Swaps in a minibinder against ribosomal silencing factor RsfS

The target was ribosomal silencing factor RsfS from a Deltaproteobacteria bacterium.

Target sequence: MAEILGRLADDKKALDILVMNLEGLTDIADYFVIVSGTGERHVRTIADGVREGMKEKEVRPAATEGYDEGRWVILDFQSVIVHIFLASLRELYDLESLWIEARKYRIKKENENIEVGNE

Starting binder sequence: MNLKEYAAKFIELLDKLEKTPPKDTSKYADEYEKLYDEFSEEAKKEGLSEDDLIVKLAKRIRGLVEYPDPPRFALHIIRQLKKGFQKFIDQ

Backbone model:
Amino acid sequence: MAEILGRLADDKKALDILVMNLEGLTDIADYFVIVSGTGERHVRTIADGVREGMKEKEVRPAATEGYDEGRWVILDFQSVIVHIFLASLRELYDLESLWIEARKYRIKKENENIEVGNE
Amino acid sequence: MNLKEYAAKFIELLDKLEKTPPKDTSKYADEYEKLYDEFSEEAKKEGLSEDDLIVKLAKRIRGLVEYPDPPRFALHIIRQLKKGFQKFIDQ
């Protein structure tokens, strides 16, 4: 699921697409998919693309937060949580460092996932 | 006050934030900045930098009081920060 969600975000030109594996580290979710948008409208467009793509697969998020503001949109698919940030807020909250032990991957269109360290 | 005592104070502040409606968390901004400034001076005396985990944990609280109306997911950040500060205290 996390890979599919990351690809849907990439289809909407999301930036810095990162997947975090949280299995065994927390009960919040198994994975985070963290991406950046260039502005509030772009963040909302990414959120729309992810929701629409998953709806075609008959999967809906259990919750959506922050959509109207377009600064930090959260799509909660239970086992996977998608975080769509305006870039400045992504740096402020720095979710990537809160679970420093989490294995992290970058996703690119038509490329295999590339595992990264704590970047 | 030592760094462990500051960590305990950050936990107390996070407890207040956890019980506060998201639209109102900015009322703690002045309390946070005063606590952070005191903590930051003590951390510098002990040779710590922004790369040290305890400093990173303290800085992340700023988003919770500075950003208006944070999403409910911020409760998970609060809980994770409290765990981090508590782990620092227990070392």
């Amino acid at each position: 699921m996390a890979e599919i969600l990351g690809r849907l975000a990439d289809d909407k030109k999301a930036l810095d697409i990162l997947v975090m594996n949280l299995e065994g580290l927390t009960d919040i979710a198994d994975y985070f998919v963290i991406v950046s948008g260039t502005g509030e409208r772009h963040v909302r467009t990414i959120a729309d693309g992810v929701r629409e793509g998953m709806k075609e697969k008959e999967v809906r998020p259990a919750a959506t937060e922050g959509y109207d503001e377009g600064r930090w949109v959260i799509l909660d698919f239970q086992s996977v949580i998608v975080h769509i940030f305006l870039a400045s807020l992504r740096e402020l909250y720095d979710l990537e460092s809160l679970w420093i032990e989490a294995r992290k991957y970058r996703i690119k269109k038509e490329n295999e996932n590339i595992e990264v360290g704590n970047e | 006050m030592n760094l462990k005592e500051y960590a305990a104070k950050f936990i107390e502040l996070l407890d207040k934030l956890e019980k506060t409606p998201p639209k109102d968390t900015s009322k703690y901004a002045d309390e946070y900045e005063k606590l952070y400034d005191e903590f930051s001076e003590e951390a510098k005396k002990e040779g710590l930098s922004e790369d040290d985990l305890i400093v990173k944990l303290a800085k992340r609280i700023r988003g919770l009081v500075e950003y208006p109306d944070p999403p409910r997911f911020a409760l998970h950040i609060i809980r994770q920060l409290k765990k981090g500060f508590q782990k620092f205290i227990d070392q």

All structures and outcomes here were computed, and none was measured.

1. The starting binder was the first template, the design to beat, and received R60L+P71W+Q80V. Its Arg60 had formed a salt bridge with target Asp94, Pro71 had rested against target Glu65, Trp72 and Ile74, and Gln80 had hydrogen-bonded to target Trp99 and the Leu98 backbone. The predicted verdict was destabilizing for binding. No reliable pose emerged, so the template stayed. Lost polar bonds or tryptophan's bulk could have been responsible.

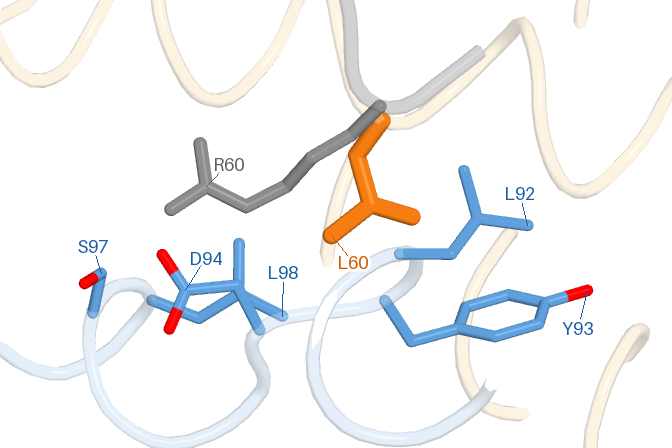
R60L near target Tyr93, Asp94 and Leu98, with the old side chain gray, the new one orange and target residues blue. Dashes in these pictures mark polar contacts in a single prediction; some don't hold up in repeat predictions, and the text doesn't count them.

2. G84Q replaced a glycine in binder helix 4 that had no steady target contact. At a first look, the swap was predicted to help binding, and it entered the template. Gln84 only grazed target Leu98, which explained little. Glutamine suits a helix better than glycine does, so it may have steadied this part of the binder.

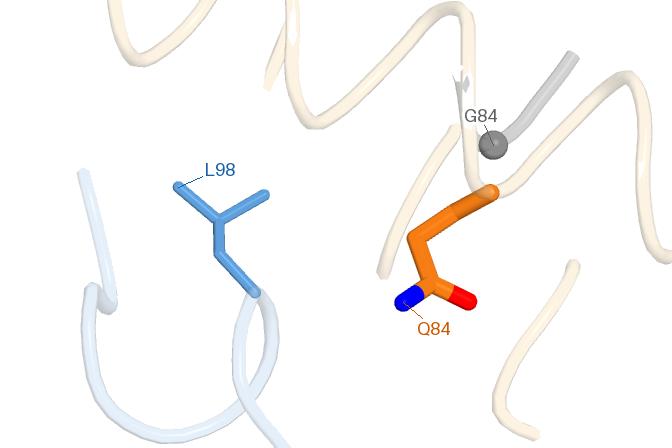
G84Q beside target Leu98.

3. Q80D shortened the helix 4 side chain that had packed on and hydrogen-bonded to target Leu98 and Trp99. Binding was expected to decrease relative to the template, and the swap was dropped. Asp80 kept only the Trp99 packing, while binder Arg60 lost its salt bridge to target Asp94. Aspartate was probably too short to reach glutamine's partners.

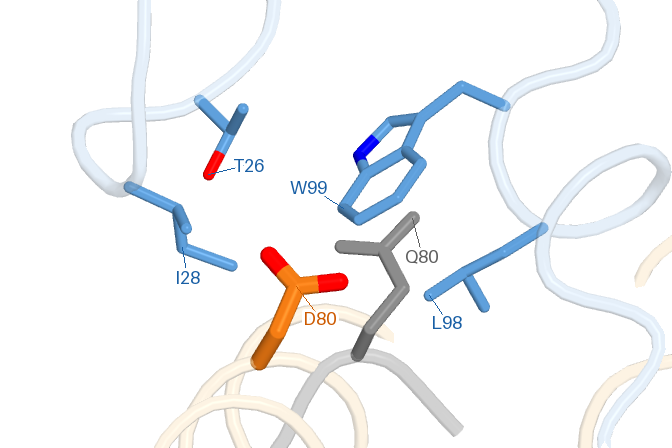
Q80D with target Ile28, Leu98 and Trp99.

4. I77K changed a helix 4 isoleucine nestled among target Trp72, Tyr93, Leu95 and Leu98. It was judged strongly destabilizing for predicted binding and was discarded. The binder could no longer be placed with confidence. Burying a charge means stripping away its water, and these aromatic and aliphatic neighbors likely offered lysine little in return.

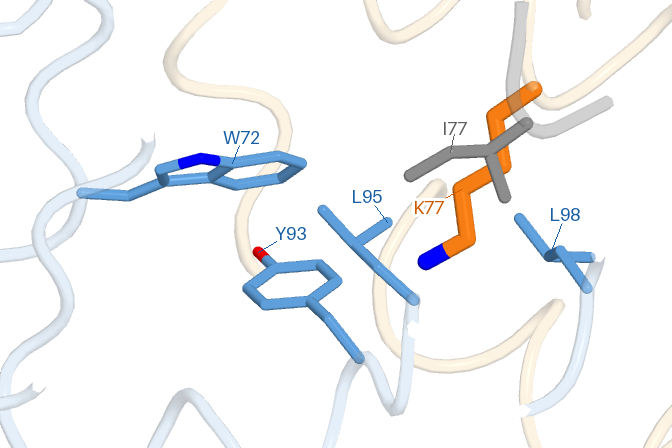
I77K among target Trp72, Tyr93, Leu95 and Leu98.

5. H76L altered a helix 4 histidine that had leaned on target Ile28. The swap looked binding-neutral in the prediction and was not kept. Leu76 touched both Ile28 and Trp99 of the target, and binder Arg72 gained a salt bridge to target Asp76. However, binder Phe73 left target Leu95 and binder Ile77 left target Tyr93, so gains and losses may have canceled.

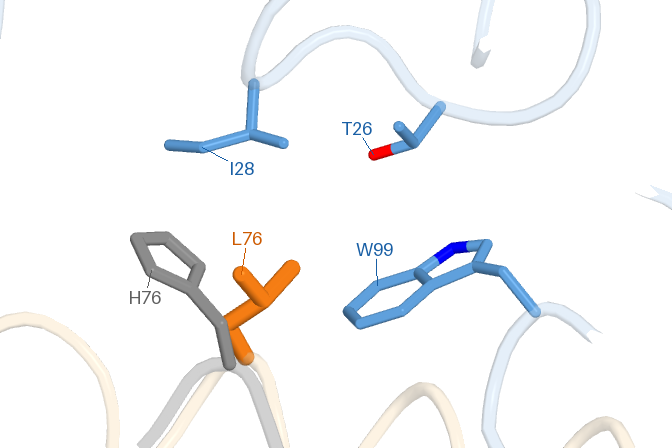
H76L near target Ile28 and Trp99.

6. R72L removed a helix 4 arginine that had met target Glu65 through packing, a salt bridge and a backbone hydrogen bond. Binding was expected to stay level, and the template was unchanged. Leu72 retained only the backbone bond. The salt bridge therefore seemed dispensable, as ion pairs often are when water competes for both charges.

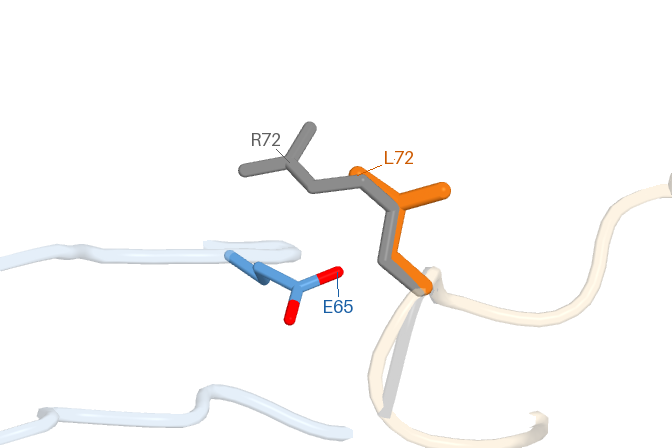
R72L beside target Glu65.

7. Q80E put an acid of the same length in place of the binder glutamine bonded to target Trp99 and the Leu98 backbone. The computed verdict was neutral for binding, so glutamine stayed. Glu80 packed on both residues and still hydrogen-bonded to Trp99, although, lacking an amide donor, it lost the backbone bond. Set beside aspartate in round 3, this suggested that reach mattered more here than charge.

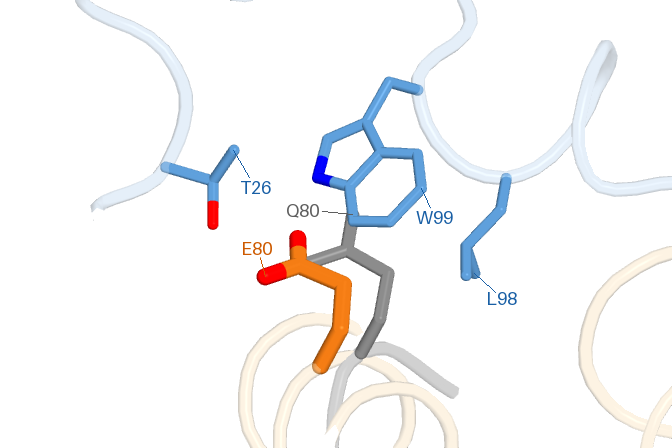
Q80E with target Leu98 and Trp99.

8. Y67K+Q80R+L81A changed the binder's loop Tyr67, which had packed on target Leu89 and Tyr93, along with Gln80, the partner of target Leu98 and Trp99, and Leu81, also against Leu98. The trio appeared to hurt predicted binding and was set aside. Lys67 bonded to Tyr93 through backbone but sat near the like charge of target Arg71. Arg80 gained a salt bridge to target Glu101, while Ala81 hardly reached Leu98. Repulsion and thinner packing plausibly outweighed the new ion pair, though no swap was isolated.

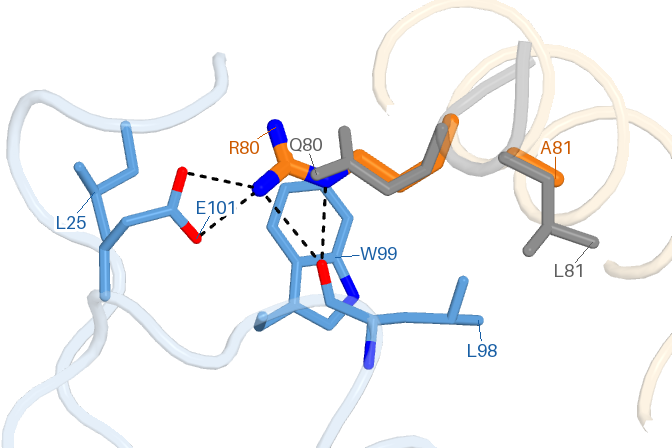
Q80R and L81A near target Leu98, Trp99 and Glu101.

9. Q84K replaced the binder glutamine that had brushed target Leu98. Binding was expected to match the template's, and Gln84 was retained. Lys84 formed a salt bridge with target Glu101 while binder Lys87 lost its own, apparently just trading one partner for another. Lysine also suits helices, consistent with the explanation offered in round 2.

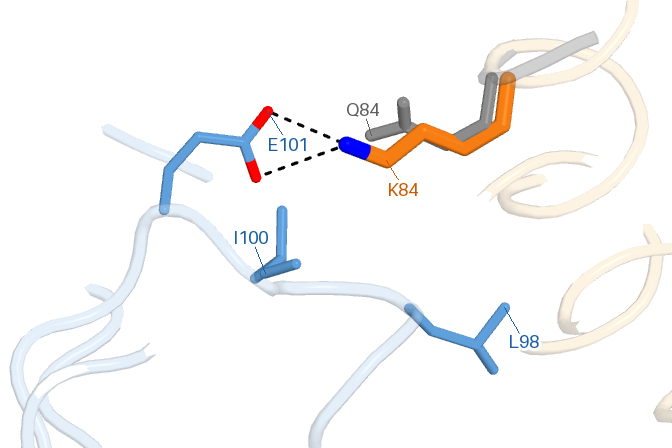
Q84K near target Leu98, Ile100 and Glu101.

10. L64I exchanged a helix 3 leucine, in marginal contact with target Tyr93, for its isomer. The modelled effect on binding was neutral, and the swap was not adopted. Ile64 made equally faint contact, and binder Arg60 picked up a hydrogen bond to the Tyr93 backbone. The target probably sensed little of the change in branching.

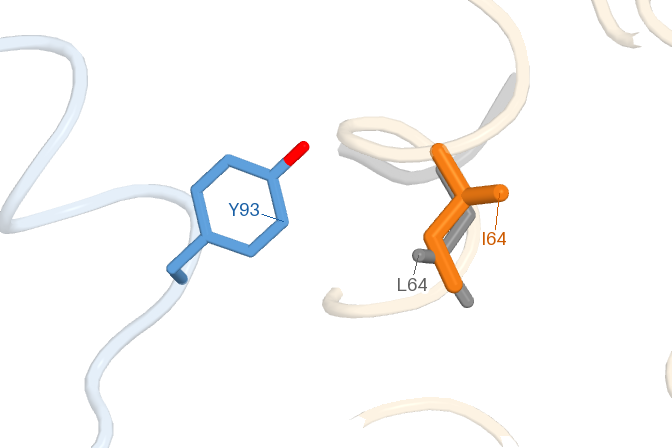
L64I beside target Tyr93.

11. H76G+Q80I+L81R altered the face of binder helix 4, where His76 had touched target Ile28, Gln80 had engaged target Leu98 and Trp99, and Leu81 had covered Leu98. The combination was predicted to hurt binding badly and was rejected. It gave no trustworthy pose. Glycine can loosen a helix, isoleucine cannot make glutamine's side-chain bonds, and arginine brought charge to a nonpolar contact, so any of them could have contributed.

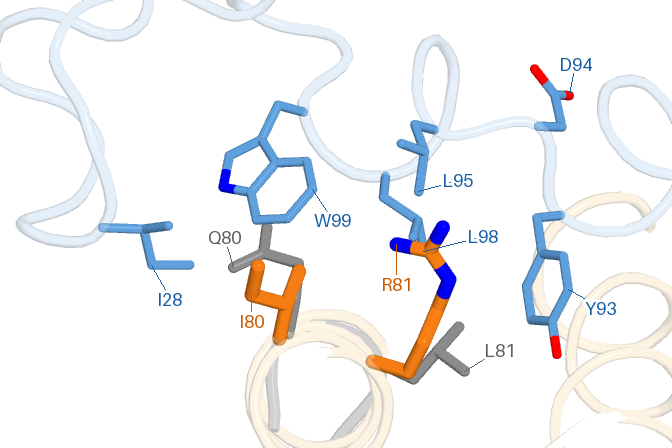
Q80I and L81R, laid onto the template's pose, near target Leu95, Leu98 and Trp99.

12. G63A+P71A+I77Y changed binder Gly63, whose backbone had bonded to target Tyr93, Pro71, which had lain on target Glu65, Trp72 and Ile74, and Ile77, seated between target Trp72, Tyr93, Leu95 and Leu98. Binding was expected to fall far below the template's, and none of the swaps was kept. The binder's placement became uncertain. Tyrosine may have overfilled the site, but added bulk at 63 or a floppier loop without proline were also possible causes.

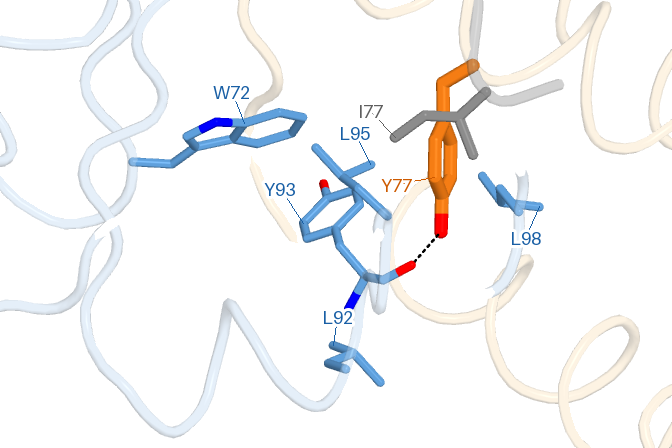
I77Y among target Trp72, Tyr93, Leu95 and Leu98.

13. R60I+R72K+I77V spanned binder helices 3 and 4. Arg60 had packed on target Tyr93, Asp94 and Leu98 and paired with Asp94's charge, Arg72 had salt-bridged target Glu65, and Ile77 had touched target Trp72, Tyr93, Leu95 and Leu98. The predicted verdict was strongly stabilizing for binding, and all three swaps joined the template. Ile60 kept the packing without the salt bridge, Lys72 kept only the backbone bond to Glu65, and Val77 touched just Leu98. Meanwhile, binder Leu53 and Lys56 settled onto target Ser97, and binder Leu57 onto Leu98. Smaller nonpolar side chains may have let helix 3 sit closer, but the credit belonged to the set as a whole.

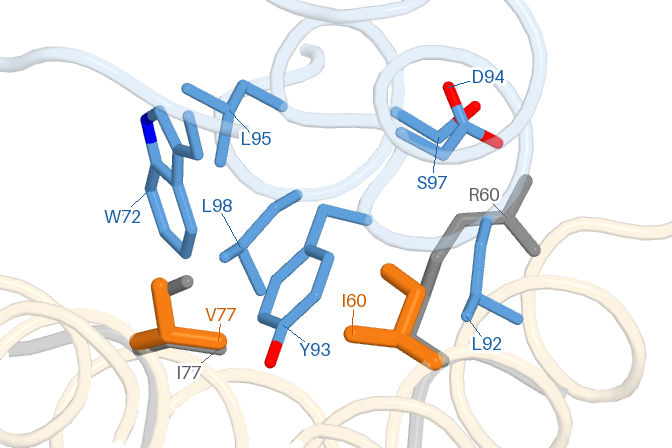
R60I and I77V with target Tyr93, Asp94, Leu95 and Leu98.

14. L53D put an acid in helix 3, where leucine had packed on target Ser97 and Ile100. It seemed to hurt binding in the model, so leucine stayed. Asp53 touched only Ile100, binder Lys56 slipped off Ser97, and binder Gln84 lost a hydrogen bond it had been making to the target's Leu98 backbone. A short, charged side chain was probably a poor cover for this largely nonpolar spot.

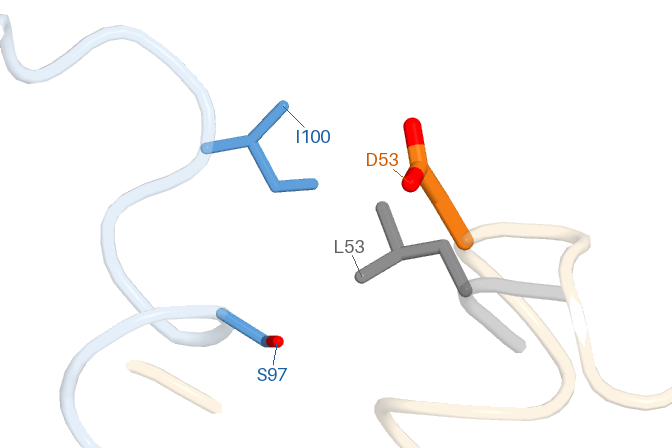
L53D near target Ser97 and Ile100.

15. G63L+Y67L+L81I replaced binder Gly63, backbone-bonded to target Tyr93, Tyr67, then resting on target Arg71 and Leu89, and Leu81, against target Leu98. Binding was expected to decrease, and the template stood. Leu63 packed on target Leu92 and Tyr93 but lost the backbone bond, Leu67 shifted to Tyr93, and Ile81 stayed on Leu98. Binder Leu57 and Ile60 also lost some packing. Bulk at 63 may have wedged helix 3 away, although that swap was never tested alone.

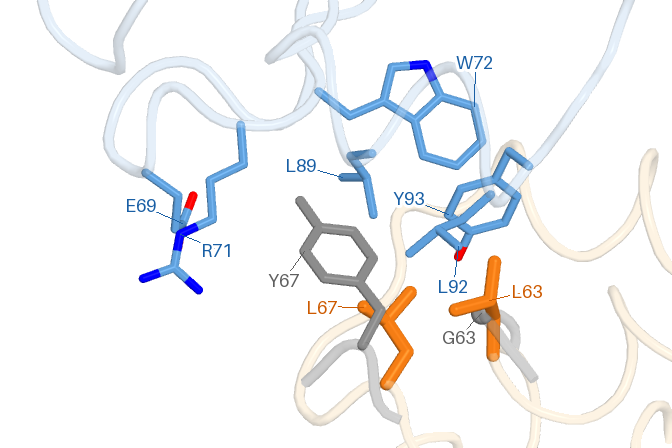
Y67L and G63L near target Arg71, Leu89, Leu92 and Tyr93.

16. L53R placed a long, basic side chain where binder leucine had covered target Ser97 and Ile100. The swap was computed to be destabilizing for binding and was left out. Arg53 kept the Ile100 contact and hydrogen-bonded to the target backbone at Ser97 and Leu98. Yet binder Leu57 left Leu98, and binder Gln80 and Gln84 lost bonds to target Trp99 and Leu98, respectively. With round 14, this suggested that either charge at 53 disturbed the neighboring contacts.

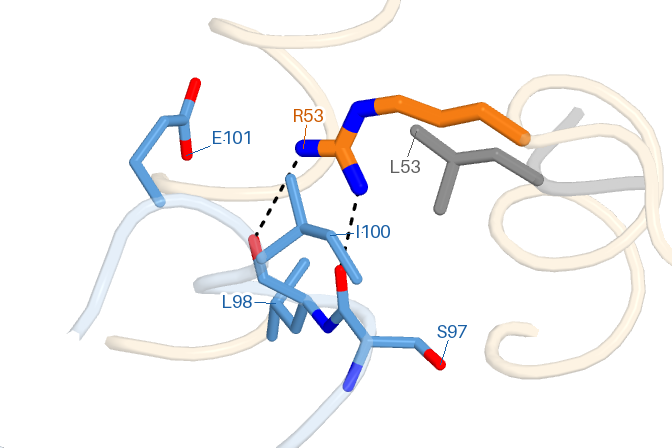
L53R with target Ser97, Leu98 and Ile100.

17. L53M+L64R+L81F changed binder leucines that had packed on target Ser97 and Ile100, skimmed target Tyr93, and pressed on target Leu98, respectively. Together they were predicted to harm binding severely and were not carried forward. With no dependable pose, the cause remained open. Phenylalanine may have crowded Leu98, or arginine may have upset the binder's own packing.

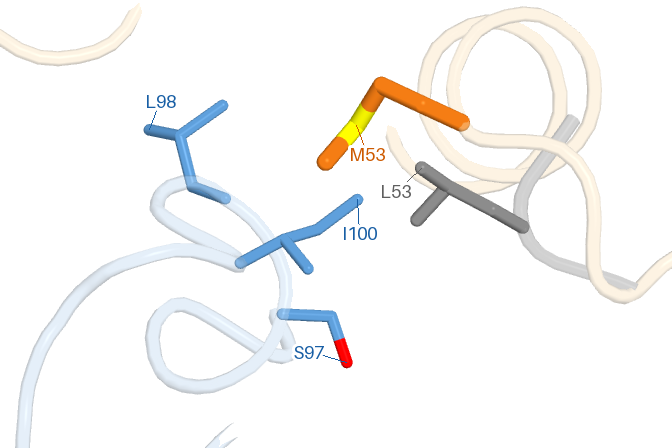
L53M near target Ser97, Leu98 and Ile100.

18. L53M+K56I+L81K replaced binder Leu53, on target Ser97 and Ile100, Lys56, on Ser97, and Leu81, on target Leu98. Binding was expected to drop steeply relative to the template, and the variant was discarded. Met53 held only Ile100, and Ile56 scarcely met Ser97. Lys81 still touched Leu98, but binder Leu57 and Ile60 no longer did. Charge beside Leu98 may have broken up the hydrophobic cluster, though methionine at 53, shared with round 17, was also a suspect.

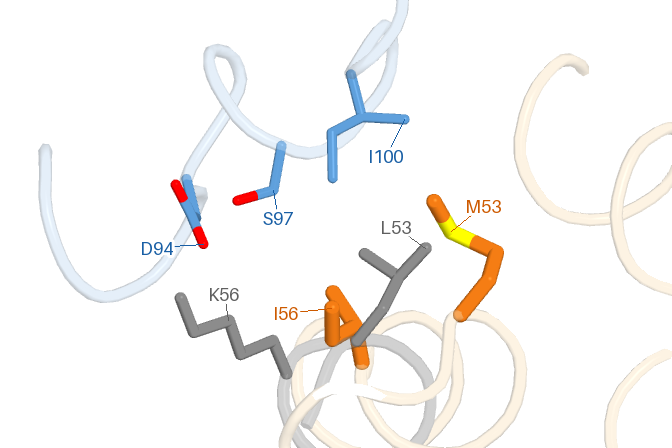
L53M and K56I near target Asp94, Ser97 and Ile100.

The best design came from round 13 and carried R60I+R72K+I77V+G84Q. It had a confidently modelled interface and was predicted to bind far better than the starting binder.

Final binder sequence: MNLKEYAAKFIELLDKLEKTPPKDTSKYADEYEKLYDEFSEEAKKEGLSEDDLIVKLAKIIRGLVEYPDPPKFALHVIRQLKKQFQKFIDQ

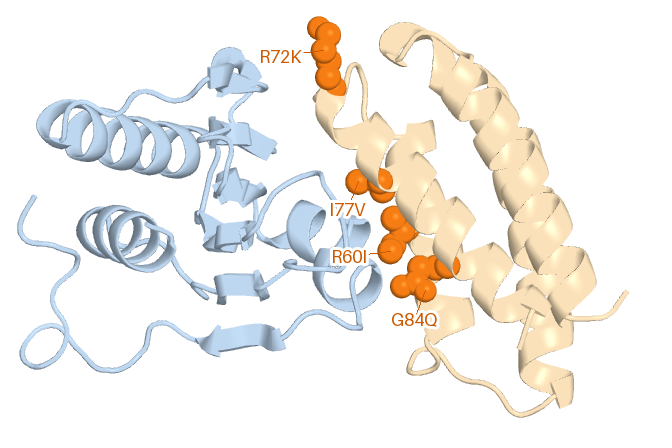
The final complex, with the target pale blue, the binder pale orange and side chains that differ from the start shown as orange spheres.

Overall, the predictions favored a snug, nonpolar cover around target Leu98, supplied by binder Leu57, Ile60, Val77 and Leu81, with Leu53 extending it to target Ser97 and Ile100. Binder Phe73, never varied, packed on target Phe32, Trp72, Ile74, His83 and Trp99. Nearby, binder Gly63 bonded through its backbone to target Tyr93, Tyr67 lay on target Arg71 and Leu89, and Pro71 on target Glu65, Trp72 and Ile74. Those three, like Leu81, changed only in combinations that fared worse, so the case for keeping them was suggestive.

Among polar positions, the predictions favored glutamine or glutamate at binder 80, long enough to hydrogen-bond to target Trp99, and a helix-friendly glutamine or lysine at 84. Binder positions 64, 72 and 76 tolerated the single swaps tried, and the salt bridges to target Glu65 and Asp94 were absent from the best design. The clearest things to avoid were lysine at binder 77, either charge at 53 and aspartate at 80. Less directly, the predictions also argued against bulk at 63 or 77 and positive charge at 67 or 81.